Student: The target is a bacterial peptidase S24/S26A/S26B/S26C domain-containing protein: MGWATGHIAKLKGGETVIFRPRGGSMTGKIESGQLCTVEPIADLSALNVGDIVLCKVNGNEYLHLVKAIQGQRFQIGNNRGFINGWIGPSAIYGICTRVEA

The starting nanobody, numbered sequentially along its chain, is: QVQLVESGGGLVQAGDSLRLACAASGITDRIIHTGWFRQAPGKEREYIARINSNGRYTYYADSVKGRYTISRDNAKNTAYLQMNSLKPEDTANYYCAAKVLEEDSSGVELTNYWGQGTQVTVSS

Predicted complex (target, then binder):
């Protein structure tokens, strides 16, 4: 069970979630402990490079950036230069639309 | 506090169109998304459409997809539901709902606000 398992379940049910992620991987966009609002996504064609998504890459849960989009494939990475990998649409559960103290 | 007022309901014939409006007032700057539910007599409330505050992300239930369009005018704090090709089975009380980010002394939470509803009746 990962840190976002409960959030993902709610997002799959169409519920918006709020939480305060910890860590430095998104420093510059999300500081540790900031309040994030994550909304469910029904239409992934609305995603742009630079959006922050709650997703799974190789079984691990991340709130990270869309780095590139090629058709139905999405490259995920943090804000410190690390690339998590490429995923399909079924592994993207929500989009972060607000970050605030 | 947010107040929601629906308008635009009425009696129409099958195949007609209606446009519902949901006007929000009060402290509206932390509305995350606005949506529409409907409830026919004796049935559970059905979530039919949602639009987020910046307008980029929408949801539609399969029962209305392709026939209904949700939109918003942020200058007026109003969400709209355009309902086309109406069928008798669309007859229901239609409720606007907003999900709002609120902070109090015990923390931050998401709160739902509801309008009082507007009746849509579609005759065959």
């Amino acid at each position: 069970m990962g840190w976002a398992t409960g959030h993902i379940a709610k997002l799959k049910g169409g519920e918006t979630v709020i939480f305060r992620p910890r860590g430095g991987s998104m420093t510059g966009k999300i500081e540790s402990g900031q309040l994030c609002t994550v909304e469910p996504i029904a239409d992934l064609s609305a995603l742009n490079v630079g959006d922050i998504v709650l997703c799974k890459v190789n079984g691990n849960e991340y709130l990270h950036l869309v780095k590139a989009i090629q058709g139905q494939r999405f490259q995920i990475g943090n804000n410190r230069g690390f690339i998590n990998g490429w995923i399909g649409p079924s592994a993207i559960y929500g989009i972060c639309t607000r970050v605030e103290a | 506090q947010v107040q929601l007022v629906e308008s635009g309901g009425g009696l129409v014939q099958a195949g007609d169109s209606l446009r519902l409006a949901c006007a929000a007032s009060g402290i509206t700057d932390r509305i995350i998304h606005t949506g529409w539910f409907r409830q026919a007599p004796g049935k559970e409330r059905e979530y039919i459409a949602r639009i987020n505050s910046n307008g980029r992300y929408t949801y539609y239930a399969d029962s209305v997809k392709g026939r209904y369009t949700i939109s918003r005018d942020n200058a007026k704090n109003t969400a709209y539901l355009q309902m086309n090709s109406l069928k008798p089975e669309d007859t229901a009380n239609y409720y606007c709902a907003a999900k709002v980010l609120e902070e109090d002394s015990s923390g931050v939470e998401l709160t739902n606000y509801w309008g009082q509803g507007t009746q849509v009746t579609v005759s065959s």

Tutor: All structures and binding effects here are computed, and only experiments could confirm them.

Student: What does V108->P do in the binder's CDR3?

Tutor: V108 rests against the target's I18 and L35. The swap is predicted to strengthen binding, so it enters the parent sequence. Proline keeps the same hydrophobic partners, and its ring may help by stiffening the loop.

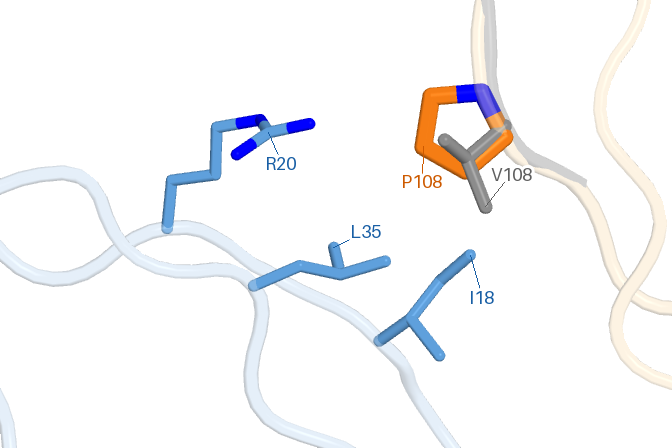
V108->P near target I18, R20 and L35, with the old side chain gray, the new one orange and target residues blue. Here and below, any dashes link polar atoms that lie close in one sampled model; only those that persist from model to model count as bonds in the text.

Student: And R56->G, in CDR2?

Tutor: R56 forms a salt bridge with target D51 and a hydrogen bond to the backbone of target A46. Predicted affinity decreases sharply, and no reliable binding pose emerges. Glycine has no side chain to make either interaction.

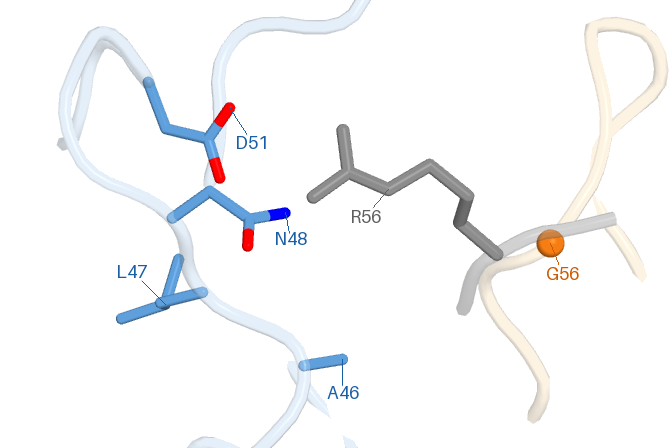
R56->G beside target A46, L47, N48 and D51.

Student: What about R56->P?

Tutor: This replaces the same link to A46 and D51, and is computed to be highly unfavorable. Proline makes no lasting contact with the target, probably because it lacks arginine's reach and charge.

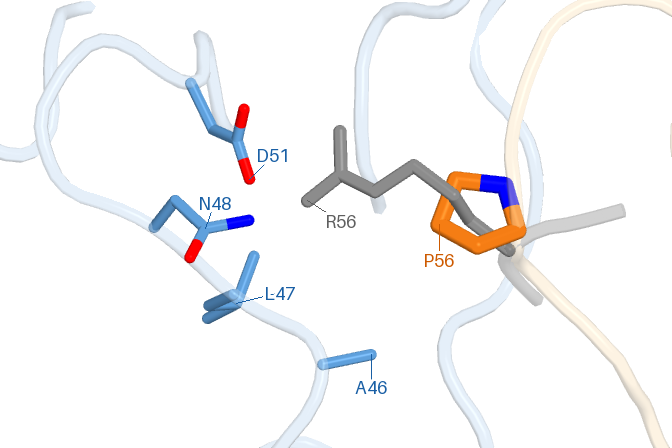
R56->P beside target A46, L47, N48 and D51.

Student: How does the neighboring Y57->F fare?

Tutor: Y57 lies against the target's A46, I95 and T97. The swap is predicted to stabilize the complex greatly and is carried forward. Phenylalanine keeps those contacts and adds target I41. Without the hydroxyl, the ring probably settles better into this largely nonpolar patch.

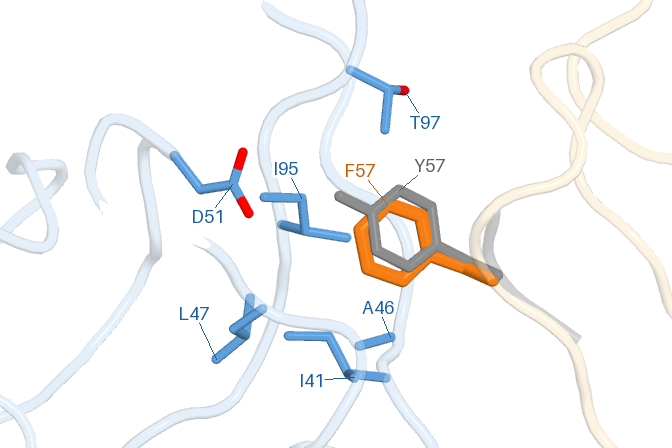
Y57->F among target I41, A46, L47, D51, I95 and T97.

Student: What happens with L110->Y in CDR3?

Tutor: L110 covers the target's T16, V17 and I18. Tyrosine is predicted to weaken binding severely, leaving the pose uncertain. Its larger ring may not fit where leucine meets the target's strand.

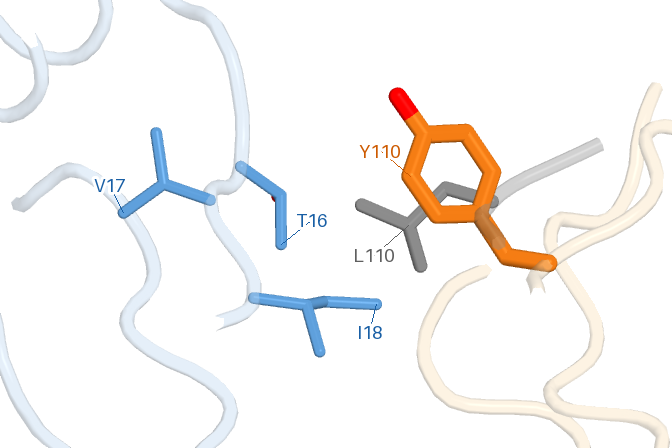
L110->Y next to target T16, V17 and I18.

Student: And T28->I, in CDR1?

Tutor: T28 has no persistent contact with the target. The swap is predicted to be about neutral, so the parent sequence stays. Isoleucine also finds no partner, which likely leaves its extra hydrophobic surface unused.

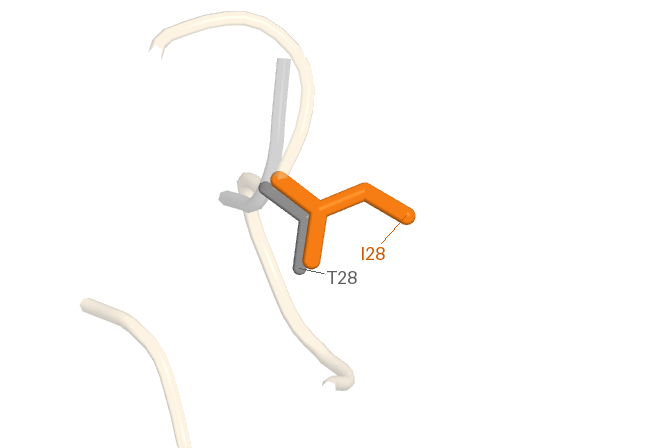
T28->I, with no target residue near enough to draw.

Student: What does R56->N give?

Tutor: The parent's arginine still bonds to target A46 and D51. Asparagine is predicted to be strongly deleterious, with no dependable pose. It can donate hydrogen bonds but is short and uncharged, so polarity alone seems insufficient.

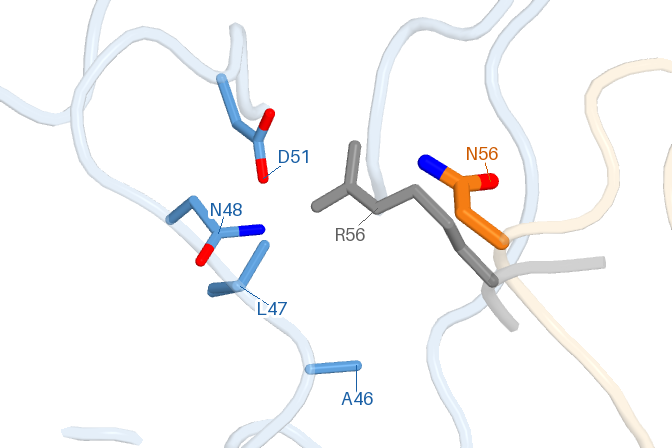
R56->N beside target A46, L47, N48 and D51.

Student: How about L110->S?

Tutor: This again replaces the leucine over target T16, V17 and I18. Predicted affinity decreases steeply, and serine only grazes I18. Taken with tyrosine, this suggests the site needs a medium-sized nonpolar side chain.

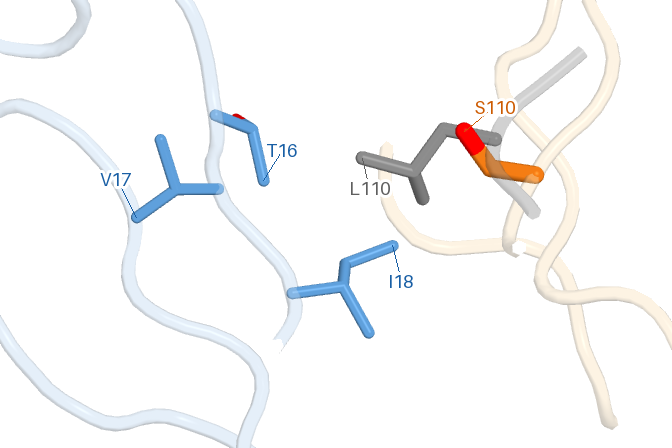
L110->S next to target T16, V17 and I18.

Student: What about R30->H + R50->K + N52->P + T58->I?

Tutor: R30 forms a salt bridge with target E100, though it sits near the like-charged R98. N52 touches and hydrogen-bonds to target E39. R50 skims the target's G14 and P40, and T58 skims A42. The variant is predicted to destabilize the complex substantially.

H30 now hydrogen-bonds to E100 and K50 forms a salt bridge with E39, while P52 scarcely reaches E39 and I58 has no steady partner. The binder's H33 moves its hydrogen bond from T16 to E39, I32 loses E39, and F57 trades T97 for L47. The new bonds apparently fail to offset this rearrangement, but no single swap can be blamed.

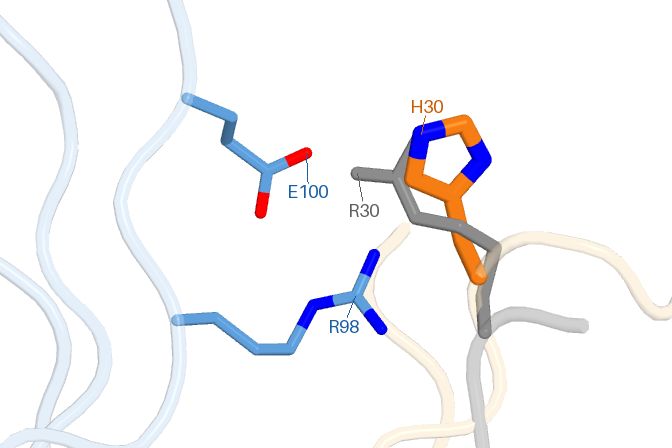
R30->H near target R98 and E100.

Student: And F57->Y + P108->V + E109->D + L110->F?

Tutor: F57 contacts the target's I41, A46, I95 and T97. P108 meets I18 and L35, E109 brushes I18, and L110 covers T16 through I18. The set is computed to be very unfavorable and yields no trustworthy pose. It undoes both earlier gains and puts another aromatic ring at 110, any of which could contribute.

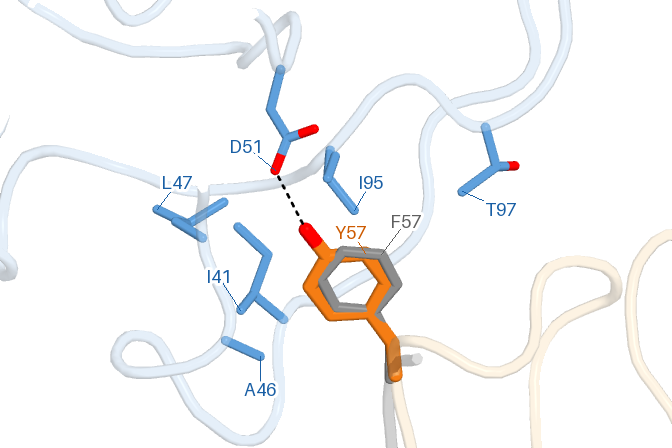
F57->Y among target I41, A46, L47, D51, I95 and T97.

Student: What comes of F57->L + T58->D + Y59->H + L101->T?

Tutor: F57 occupies the patch around target I95, Y59 leans on A42, T58 lightly touches A42, and L101 lies against I18 and L35. Together the swaps are predicted to weaken binding greatly, and the binder cannot be placed with confidence. Reducing nonpolar contact in CDR2 and CDR3 at once is a plausible cause.

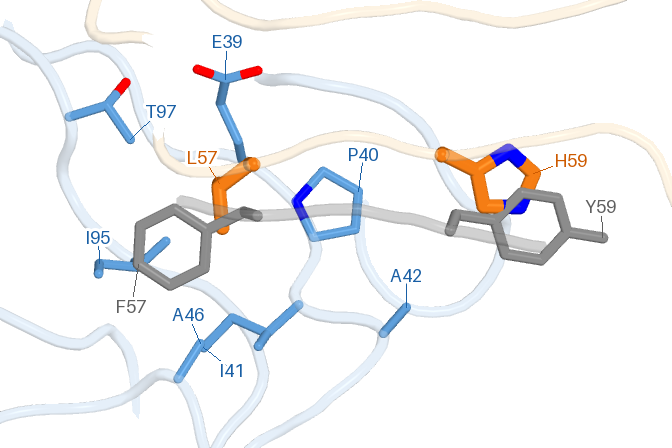
F57->L + Y59->H near target E39, P40, I41, A42, A46, I95 and T97.

Student: What does R50->Q do alone?

Tutor: R50 only brushes the target's G14 and P40. The swap is predicted to be deleterious. Glutamine makes no stable contact, and binder F57 loses target T97. Such light contacts explain little, though arginine may help position CDR2.

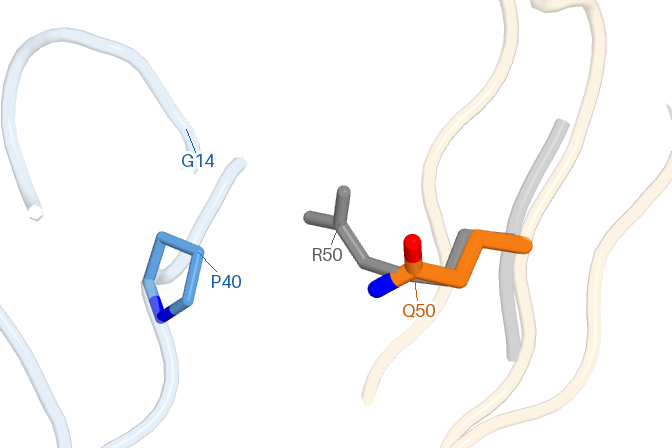
R50->Q near target G14 and P40.

Student: How does F57->L + T58->S + Y59->S + P108->E turn out?

Tutor: In the parent, F57 sits on the I95 patch, Y59 and more faintly T58 touch target A42, and P108 meets I18 and L35. Predicted affinity decreases markedly.

L57 contacts E39, I41 and I95 but loses A46 and T97, and both serines just graze A42. E108 keeps L35 and forms a salt bridge with target R20, while binder R50 gains a hydrogen bond to the G14 backbone. The lost packing probably outweighs these polar additions, though the swaps cannot be separated.

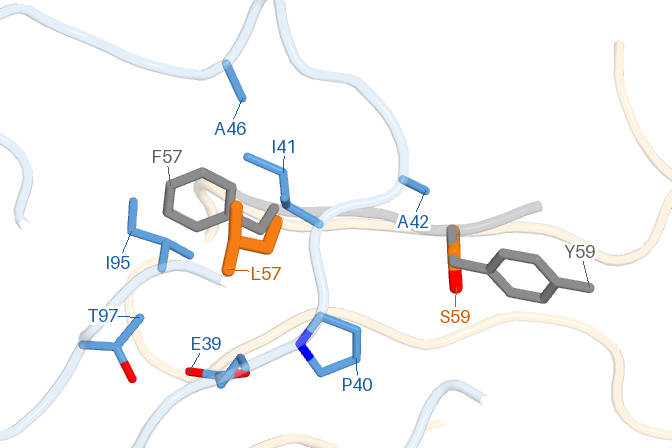
F57->L + Y59->S near target E39, P40, I41, A42, A46, I95 and T97.

Student: And K99->L + E103->D + D104->T + E109->T, all in CDR3?

Tutor: K99 has a glancing contact with target T16, and E109 with I18. E103 and D104 have no regular partners. The combination is computed to be favorable and becomes the parent sequence.

L99 now rests against T16, T109 still skims I18, and D103 and T104 remain off the target. Elsewhere, binder R30 gains packing against R98, H33 loses its hydrogen bond to T16, and F57 loses T97. Leucine's closer fit could explain the gain, but no variant isolates it.

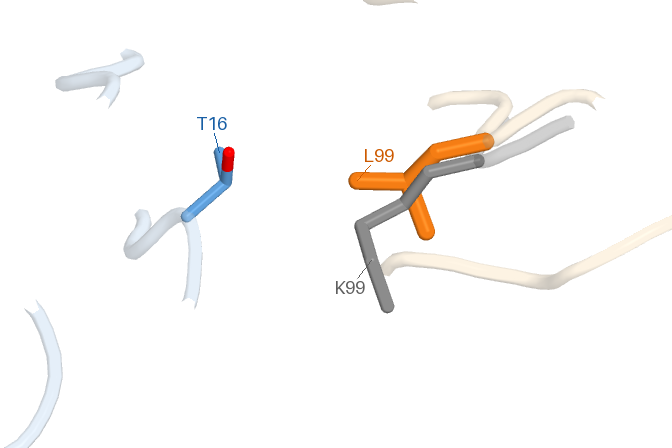
K99->L beside target T16.

Student: What about D29->P + R30->K + N52->H + P108->V?

Tutor: D29's backbone hydrogen-bonds to target R98, and R30 lies along R98 while pairing with E100. N52 bonds to E39, and P108 now touches only L35. The variant is predicted to destabilize the complex severely, and no convincing pose remains. Proline might distort CDR1, and valine reverses an earlier gain, but the individual effects are unknown.

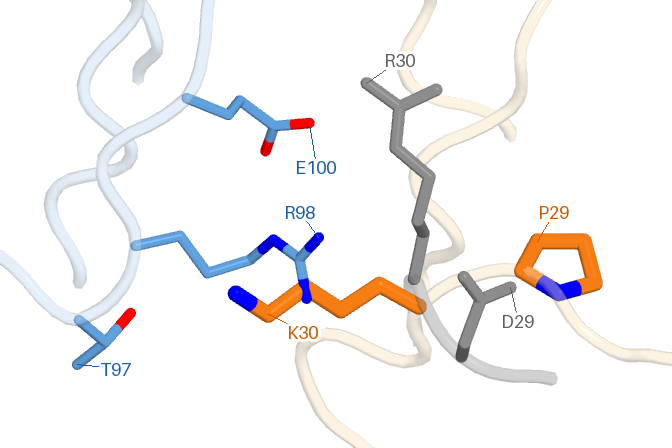
R30->K + D29->P near target T97, R98 and E100, with the variant laid onto the earlier design's pose.

Student: What does N52->S do?

Tutor: N52 lies against target E39 and hydrogen-bonds to it. Predicted affinity is essentially unchanged, and the parent sequence is kept. Serine makes only faint contact with E39, while binder F57 regains T97 and loses I41. The hydrogen bond therefore appears dispensable.

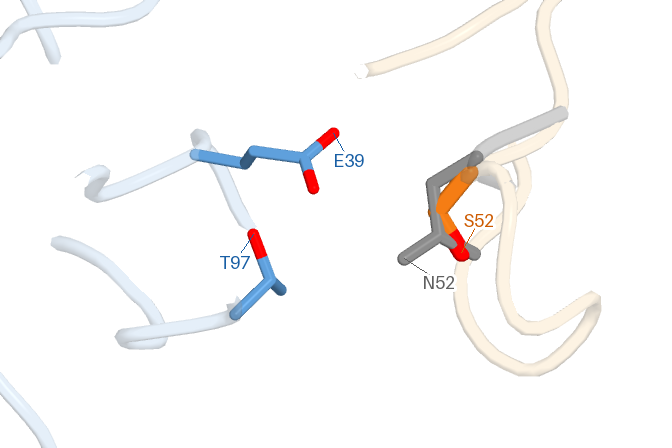
N52->S near target E39 and T97.

Student: Which design is best overall?

Tutor: It carries Y57->F + K99->L + E103->D + D104->T + V108->P + E109->T. Its modelled interface is confident, and it is predicted to bind far more strongly than the starting nanobody.

Its sequence is: QVQLVESGGGLVQAGDSLRLACAASGITDRIIHTGWFRQAPGKEREYIARINSNGRFTYYADSVKGRYTISRDNAKNTAYLQMNSLKPEDTANYYCAALVLEDTSSGPTLTNYWGQGTQVTVSS

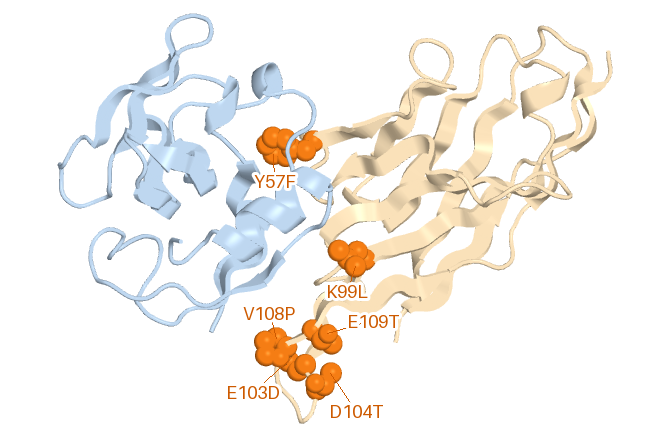
The final complex, with the target pale blue, the binder pale orange and side chains that differ from the start as orange spheres.

Student: So what does this target want from a binder?

Tutor: The predictions favor two nonpolar contact areas supported by a charged anchor. In CDR2, they favor phenylalanine at 57 against the target's I41, A46 and I95, beside arginine at 56 reaching D51 and the A46 backbone. In CDR3, they favor leucine at 110 over target T16 through I18, and proline at 108 by L35. The binder's L99 and L101 extend that surface, while D29, R30 and I32 meet the target around R98, E100, T37 and E39, though none of these is tested alone.

Binder position 28 tolerates isoleucine and 52 tolerates serine. The predictions argue against short, uncharged residues at 56, a hydroxyl on the ring at 57, bulky or small polar residues at 110, and glutamine in place of R50. They also discourage giving up established packing in exchange for new salt bridges.